Scientist: The binder covers a mostly helical patch of translation initiation factor SUI1 from Campylobacterota. It is an 88-residue minibinder that meets this surface with its first two helices.

The target sequence is MKENLFEMGAHFEEGWSSDNKKKPSQKTSTEIRPPEKHQLHVAKEKRRGKVVTIVKPFYLDKTDLQALLKTLKKKLGTGGTLKDDTLEFQGDIPELLRTYLEALGYRFKH

The starting binder is SEKERRRYIRQLIGAIEFILEQMEEVIRSGGGSARRMRILRRIARRVLRILKPLHNPEIVRRMLEIVDRPEFDEKSVRELIELAKKLR

Colleague: Every structure and binding outcome we discuss is computed, not measured. The patch centers on the target helix from Leu96 to Leu104, with Lys75 nearby. Binder helix 1 faces Lys75, Leu96 and Tyr100, while helix 2 faces Thr99, Glu102 and Ala103.

Scientist: Which direction does binding move with Q11Y+L40Y?

Colleague: Downward, in the prediction. Binder Gln11 hydrogen-bonds to the backbone of target Leu76. Tyrosine trades that bond for packing along Lys75, Leu76 and Gly77, while still touching Leu96. Tyr40 meets target Ala103 as leucine does, but binder Gln22 and Arg36 lose their hold on that alanine. The added bulk apparently doesn't repay the lost bonds.

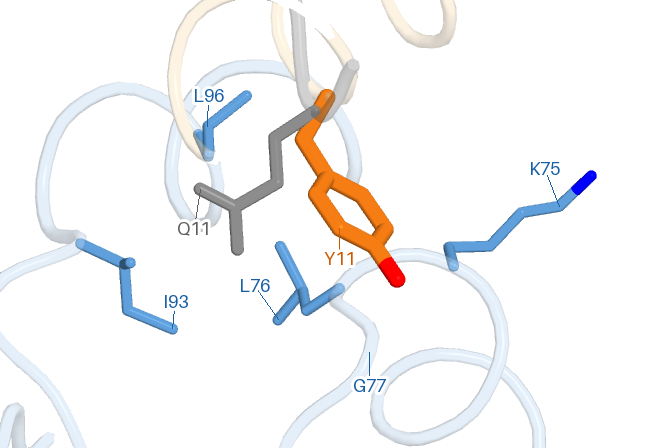
Q11Y beside target Lys75, Leu76, Gly77 and Leu96, with the old side chain gray, the new one orange and target residues blue. Here and below, any dashes link polar atoms that lie close in one sampled model; the text goes by what most predictions agree on, which may be fewer bonds.

Scientist: Is Y8I+F18M a downgrade from the best design so far?

Colleague: Yes, a predicted downgrade. In helix 1, Tyr8 rests against target Leu96, and the shorter isoleucine makes no lasting contact. Met18 keeps Phe18's partners: target Lys75, Tyr100, Ala103 and Leu104. The binder's backbone bond to Tyr100 moves from Gly14 to Gln11, and Ile19 and Gln22 lose their packing, suggesting a less snug helix.

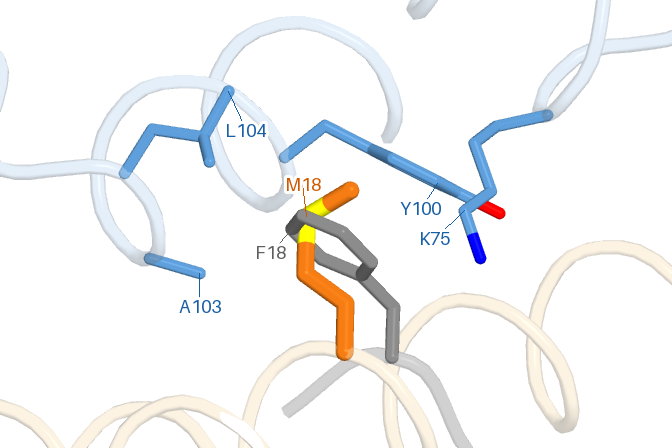
F18M among target Lys75, Tyr100, Ala103 and Leu104.

Scientist: Say what G14K+F18A does to the interaction.

Colleague: It is predicted to loosen it greatly, leaving no reliable bound arrangement. Binder Gly14 lets its backbone hydrogen-bond to target Tyr100. Lysine may obstruct that close approach, while alanine removes the neighboring Phe18 ring.

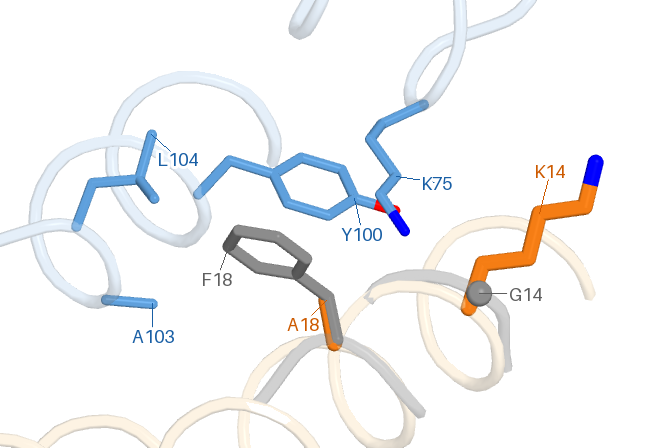
G14K+F18A with target Lys75, Tyr100, Ala103 and Leu104.

Scientist: Which way does binding go with F18Y+R46K?

Colleague: Down, as modelled. Binder Tyr18 keeps most of phenylalanine's partners but loses target Leu104, and Gln22 leaves Ala103. In helix 2, Lys46 behaves like arginine, pairing with target Glu102 near the like-charged Arg98. Binder Ile50 gains contact with target Glu95. The ring's new hydroxyl may suit this largely nonpolar spot poorly.

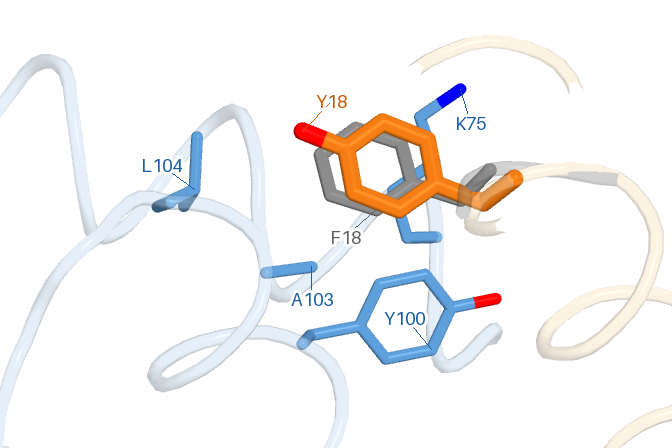
F18Y with target Lys75, Tyr100, Ala103 and Leu104.

Scientist: Should we consider Q22L+I43V a downgrade?

Colleague: No, a predicted upgrade, and both changes carry forward. Leu22 in helix 1 meets target Ala103 as glutamine does, but offers its methyl group a nonpolar partner. In helix 2, the smaller Val43 touches target Thr99 and Glu102 instead of Glu102 and Ala103. Binder Ile50 reaches Glu95, Ile19 eases off Thr99, and Arg46 escapes target Arg98. Either change could be responsible.

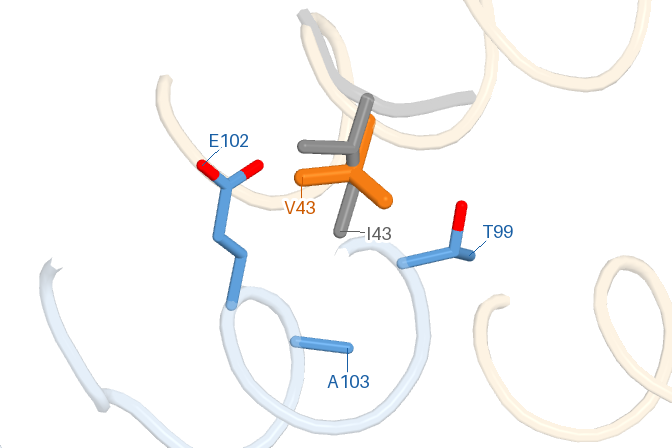
I43V against target Thr99, Glu102 and Ala103.

Scientist: What does R7K+F18G do to the interaction?

Colleague: Nothing notable; it is predicted to hold, and neither change is kept. Binder Lys7 loses arginine's bond to the backbone of target Gly77, and Gly18 only grazes Lys75 and Tyr100. Binder Tyr8 and Gln11 leave Leu96, and Ala15 loses its bond to Tyr100. However, Ile19 now meets Tyr100, Leu22 reaches Leu104, and Glu21 forms a salt bridge with Lys75. These neighbors may compensate for the missing ring.

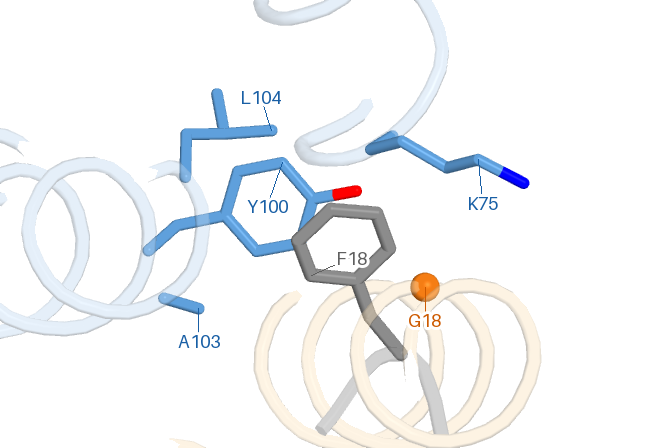
F18G facing target Lys75, Tyr100, Ala103 and Leu104.

Scientist: Where does L40M+V43K take binding?

Colleague: Far downward, by prediction. Binder Lys43 forms a salt bridge with target Glu102, but Arg46 loses its own, and valine's contact with Thr99 disappears. Met40 only brushes target Ala103, which also loses binder Phe18 and Arg36. Gains from Glu21 and Leu22, at Lys75 and Leu104, don't rescue it. A long, charged side chain may disturb the close fit between helices.

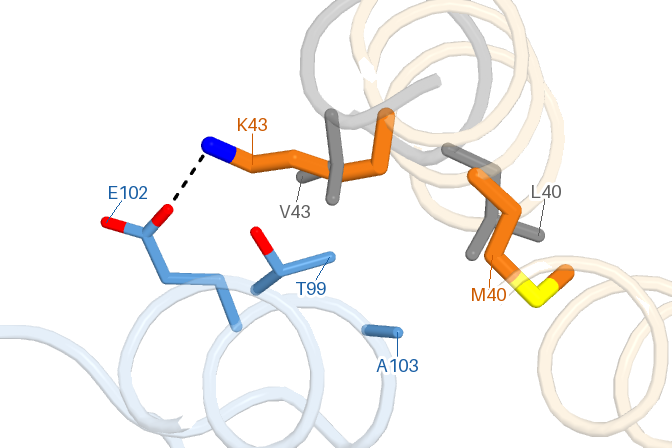
L40M+V43K beside target Thr99, Glu102 and Ala103.

Scientist: Is I19V+R36Y a step down?

Colleague: No, essentially a lateral move in the prediction, so neither is adopted. The binder sits differently, though. Arg36 in helix 2 bonds to the backbone of target Ala103, whereas Tyr36 lies against Leu60 and Asp64. Binder position 19 stays marginal, skimming Leu104 instead of Thr99 and Ala103. With the placement altered, this says little about the original site.

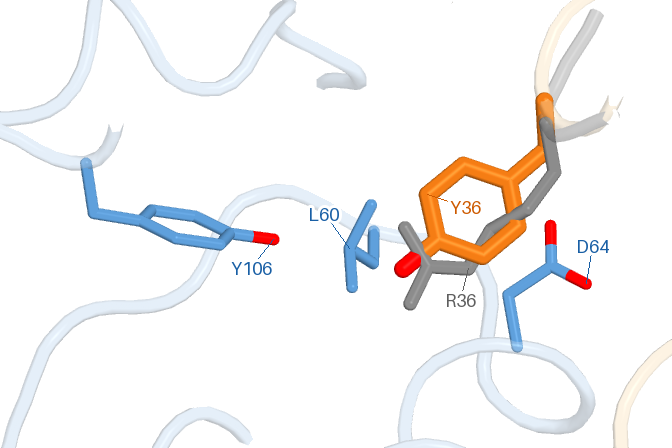
R36Y near target Leu60, Asp64 and Tyr106, with the old binder laid onto the new pose.

Scientist: Say what A15W+V43Y does to the interaction.

Colleague: It loosens it severely in the model, with no trustworthy placement. Binder Ala15 sits against target Tyr100 and bonds to it through its backbone, while Val43 meets Thr99 and Glu102. Large rings at these close-set positions probably leave too little room for the target helix.

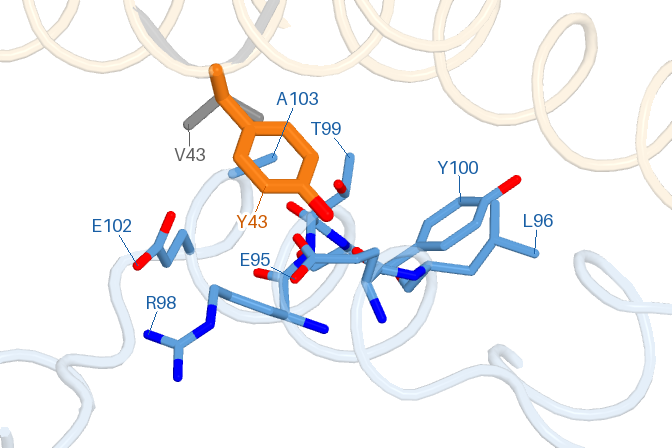
V43Y laid onto the earlier design's pose, beside target Thr99, Tyr100, Glu102 and Ala103.

Scientist: Which direction does binding move with F18Y+I50V?

Colleague: Downward, as computed. This time binder Tyr18 keeps target Lys75, Tyr100 and Leu104 but loses Ala103. In helix 2, valine gives up Ile50's contact with target Glu95, presumably for lack of reach. Either loss could matter.

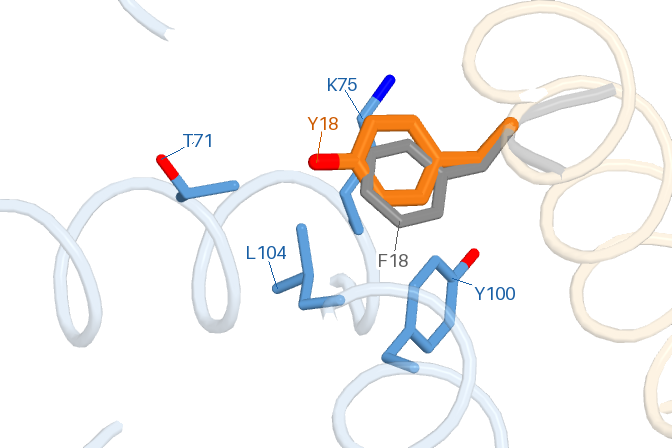
F18Y near target Thr71, Lys75, Tyr100 and Leu104, with the old binder laid onto the new pose.

Scientist: Does Y8M+V43D count as a downgrade?

Colleague: Yes, a large predicted one. Binder Asp43 replaces valine's packing with a negative charge beside target Glu102, which likely repels it. Met8 hardly reaches target Leu96, where tyrosine packs, and binder Arg7 loses its bond to Gly77. A new salt bridge from binder Arg42 to Glu102 is not enough.

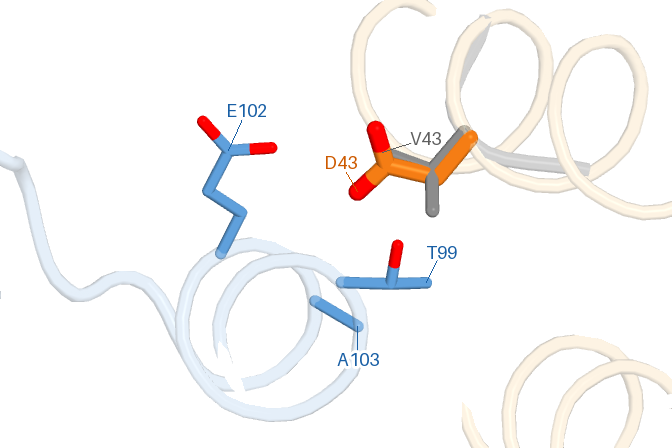
V43D near target Thr99, Glu102 and Ala103, with the old binder laid onto the new pose.

Scientist: What does Q11E+I39N do to the interaction?

Colleague: It is predicted to tighten it, making this the best design so far. In helix 2, Ile39 only grazes target Glu102, whereas asparagine's amide hydrogen-bonds to its backbone. Binder Glu11 stays against Leu96 but loses the bond to Leu76, as expected when a donor amide becomes a carboxylate.

The binder shifts, giving up Arg7's bond to Gly77, Tyr8's contact with Leu96 and Ala15's bond to Tyr100. In exchange, Glu21 pairs with target Lys75 and Leu22 reaches Leu104. Those gains also appear in mutants that don't improve, so the new backbone bond may matter, though neither change is isolated.

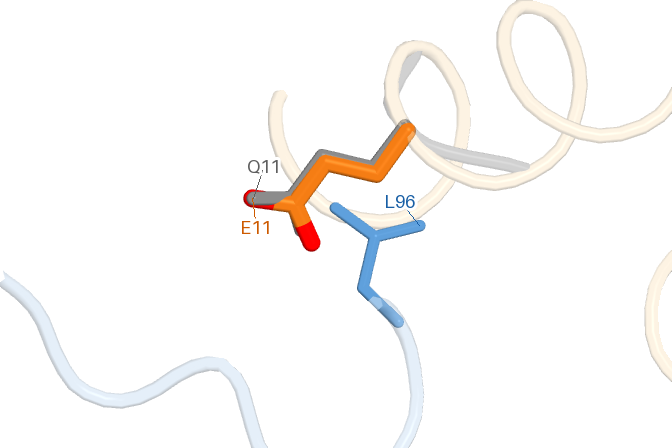
Q11E beside target Leu96, with the old binder laid onto the new pose.

Scientist: Which way does binding move with V26F+N39F?

Colleague: Sharply down, in the prediction. Position 26 in helix 1 has no lasting target contact with either residue. Binder Phe39 lies against target Glu102 and Arg107 but cannot make asparagine's hydrogen bond. The binder shifts and Ala15 meets Tyr100 again, yet the added packing seems a poor substitute.

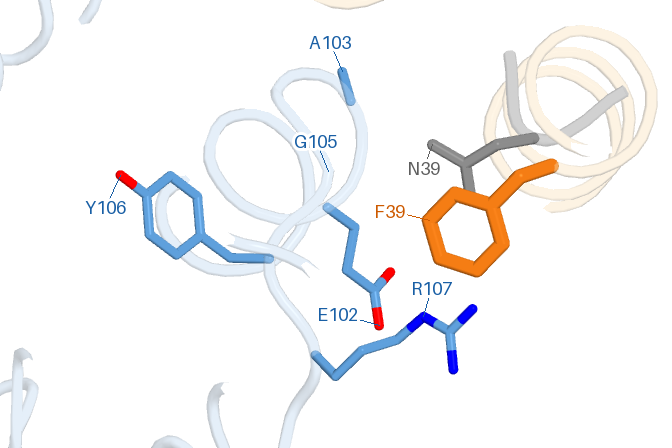
N39F beside target Glu102, Ala103, Gly105, Tyr106 and Arg107.

Scientist: Is F18Y+R36M a downgrade?

Colleague: Yes, as modelled. Binder Tyr18 retains target Lys75 and Tyr100 but loses both Ala103 and Leu104. Position 36 is now off the target, whether arginine or methionine. Each Tyr18 mutant sheds nonpolar contact and fares worse, which points toward the hydroxyl, although another change always accompanies it.

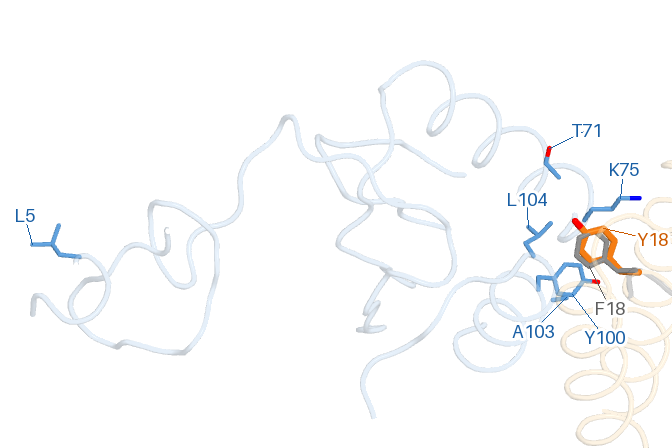
F18Y with target Thr71, Lys75, Tyr100, Ala103 and Leu104.

Scientist: Say what E21Q+R46L does to the interaction.

Colleague: It loosens it greatly, by prediction. Both changes remove salt bridges: binder Glu21 with target Lys75, and binder Arg46 with target Glu102. Gln21 only skims the lysine, and Leu46 makes no stable contact. Gly14's bond to Tyr100 and Leu22's contact with Leu104 go too. Binder Arg42 picks up Glu102, and the like-charge pairing with target Arg98 disappears, but apparently neither compensates.

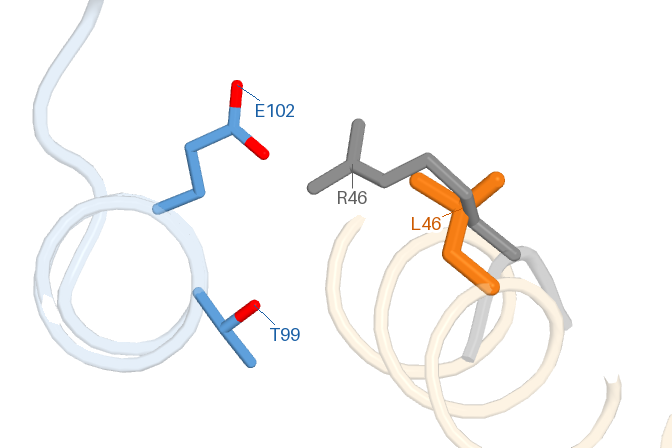
R46L near target Thr99 and Glu102.

Scientist: Where does binding go with G14I+N39Y?

Colleague: Far down in the model, which gives no dependable complex. Branched isoleucine may block binder Gly14's close approach to target Tyr100, while tyrosine removes the amide that bonds to Glu102's backbone. Both mutants that enlarge position 14 lose a well-defined placement, though each has a second change.

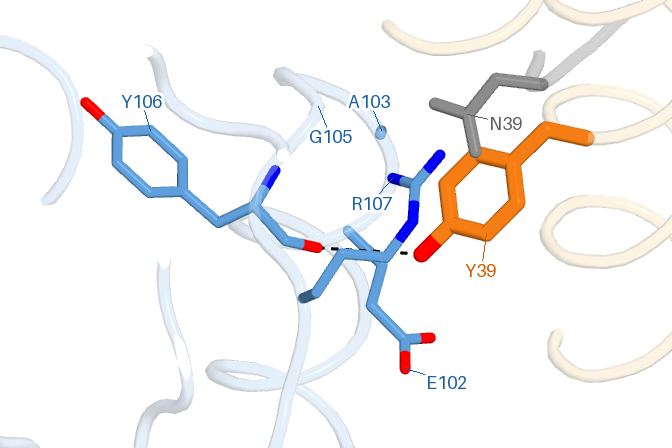
N39Y with target Glu102, Ala103, Gly105, Tyr106 and Arg107.

Scientist: Should A15M+R36Q be considered a downgrade?

Colleague: Yes, a predicted downgrade. Binder Met15 presses against target Leu96, Thr99 and Tyr100, which alanine only brushes. However, Gly14 loses its bond to Tyr100 and Phe18 leaves Ala103. Gln36, like arginine, stays off the target. The longer side chain may prop helix 1 away from its other partners.

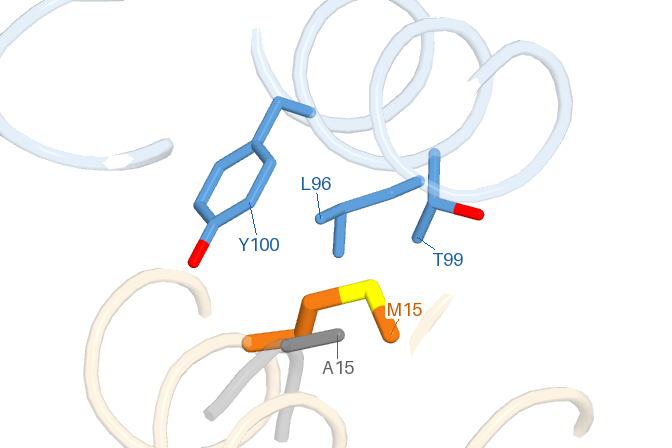
A15M against target Leu96, Thr99 and Tyr100.

Scientist: Which design is best overall?

Colleague: The one carrying Q11E+Q22L+I39N+I43V. It is predicted to bind far better than the start, with a confidently modelled interface.

Its sequence is SEKERRRYIRELIGAIEFILELMEEVIRSGGGSARRMRNLRRVARRVLRILKPLHNPEIVRRMLEIVDRPEFDEKSVRELIELAKKLR

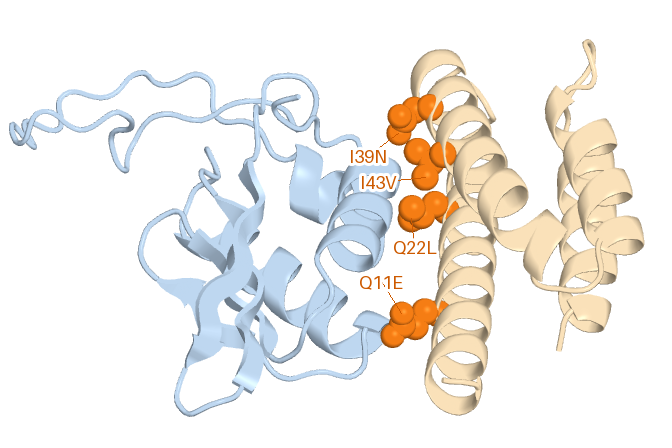
The final complex, with the target pale blue, the binder pale orange and side chains that differ from the start as orange spheres.

Scientist: What does this target want from a binder?

Colleague: The predictions favor a close nonpolar fit around target Ala103 and Leu104, supplied by binder Phe18, Leu22, Leu40 and a compact Val43. Phenylalanine looks preferable to tyrosine at 18, although the glycine mutant suggests neighbors can cover for the ring. They also favor small residues at binder positions 14 and 15, letting Gly14's backbone bond to target Tyr100, while Glu11 rests against Leu96.

Around that core, they favor matched polar partners: binder Glu21 for target Lys75, Arg46 for Glu102's side chain despite nearby Arg98, and Asn39 for Glu102's backbone. They argue against bulk at binder positions 14 and 15, charge or a large ring at 43, aromatics at 39, and removing both salt bridges. Since the changes come in pairs, each single-position preference remains an inference.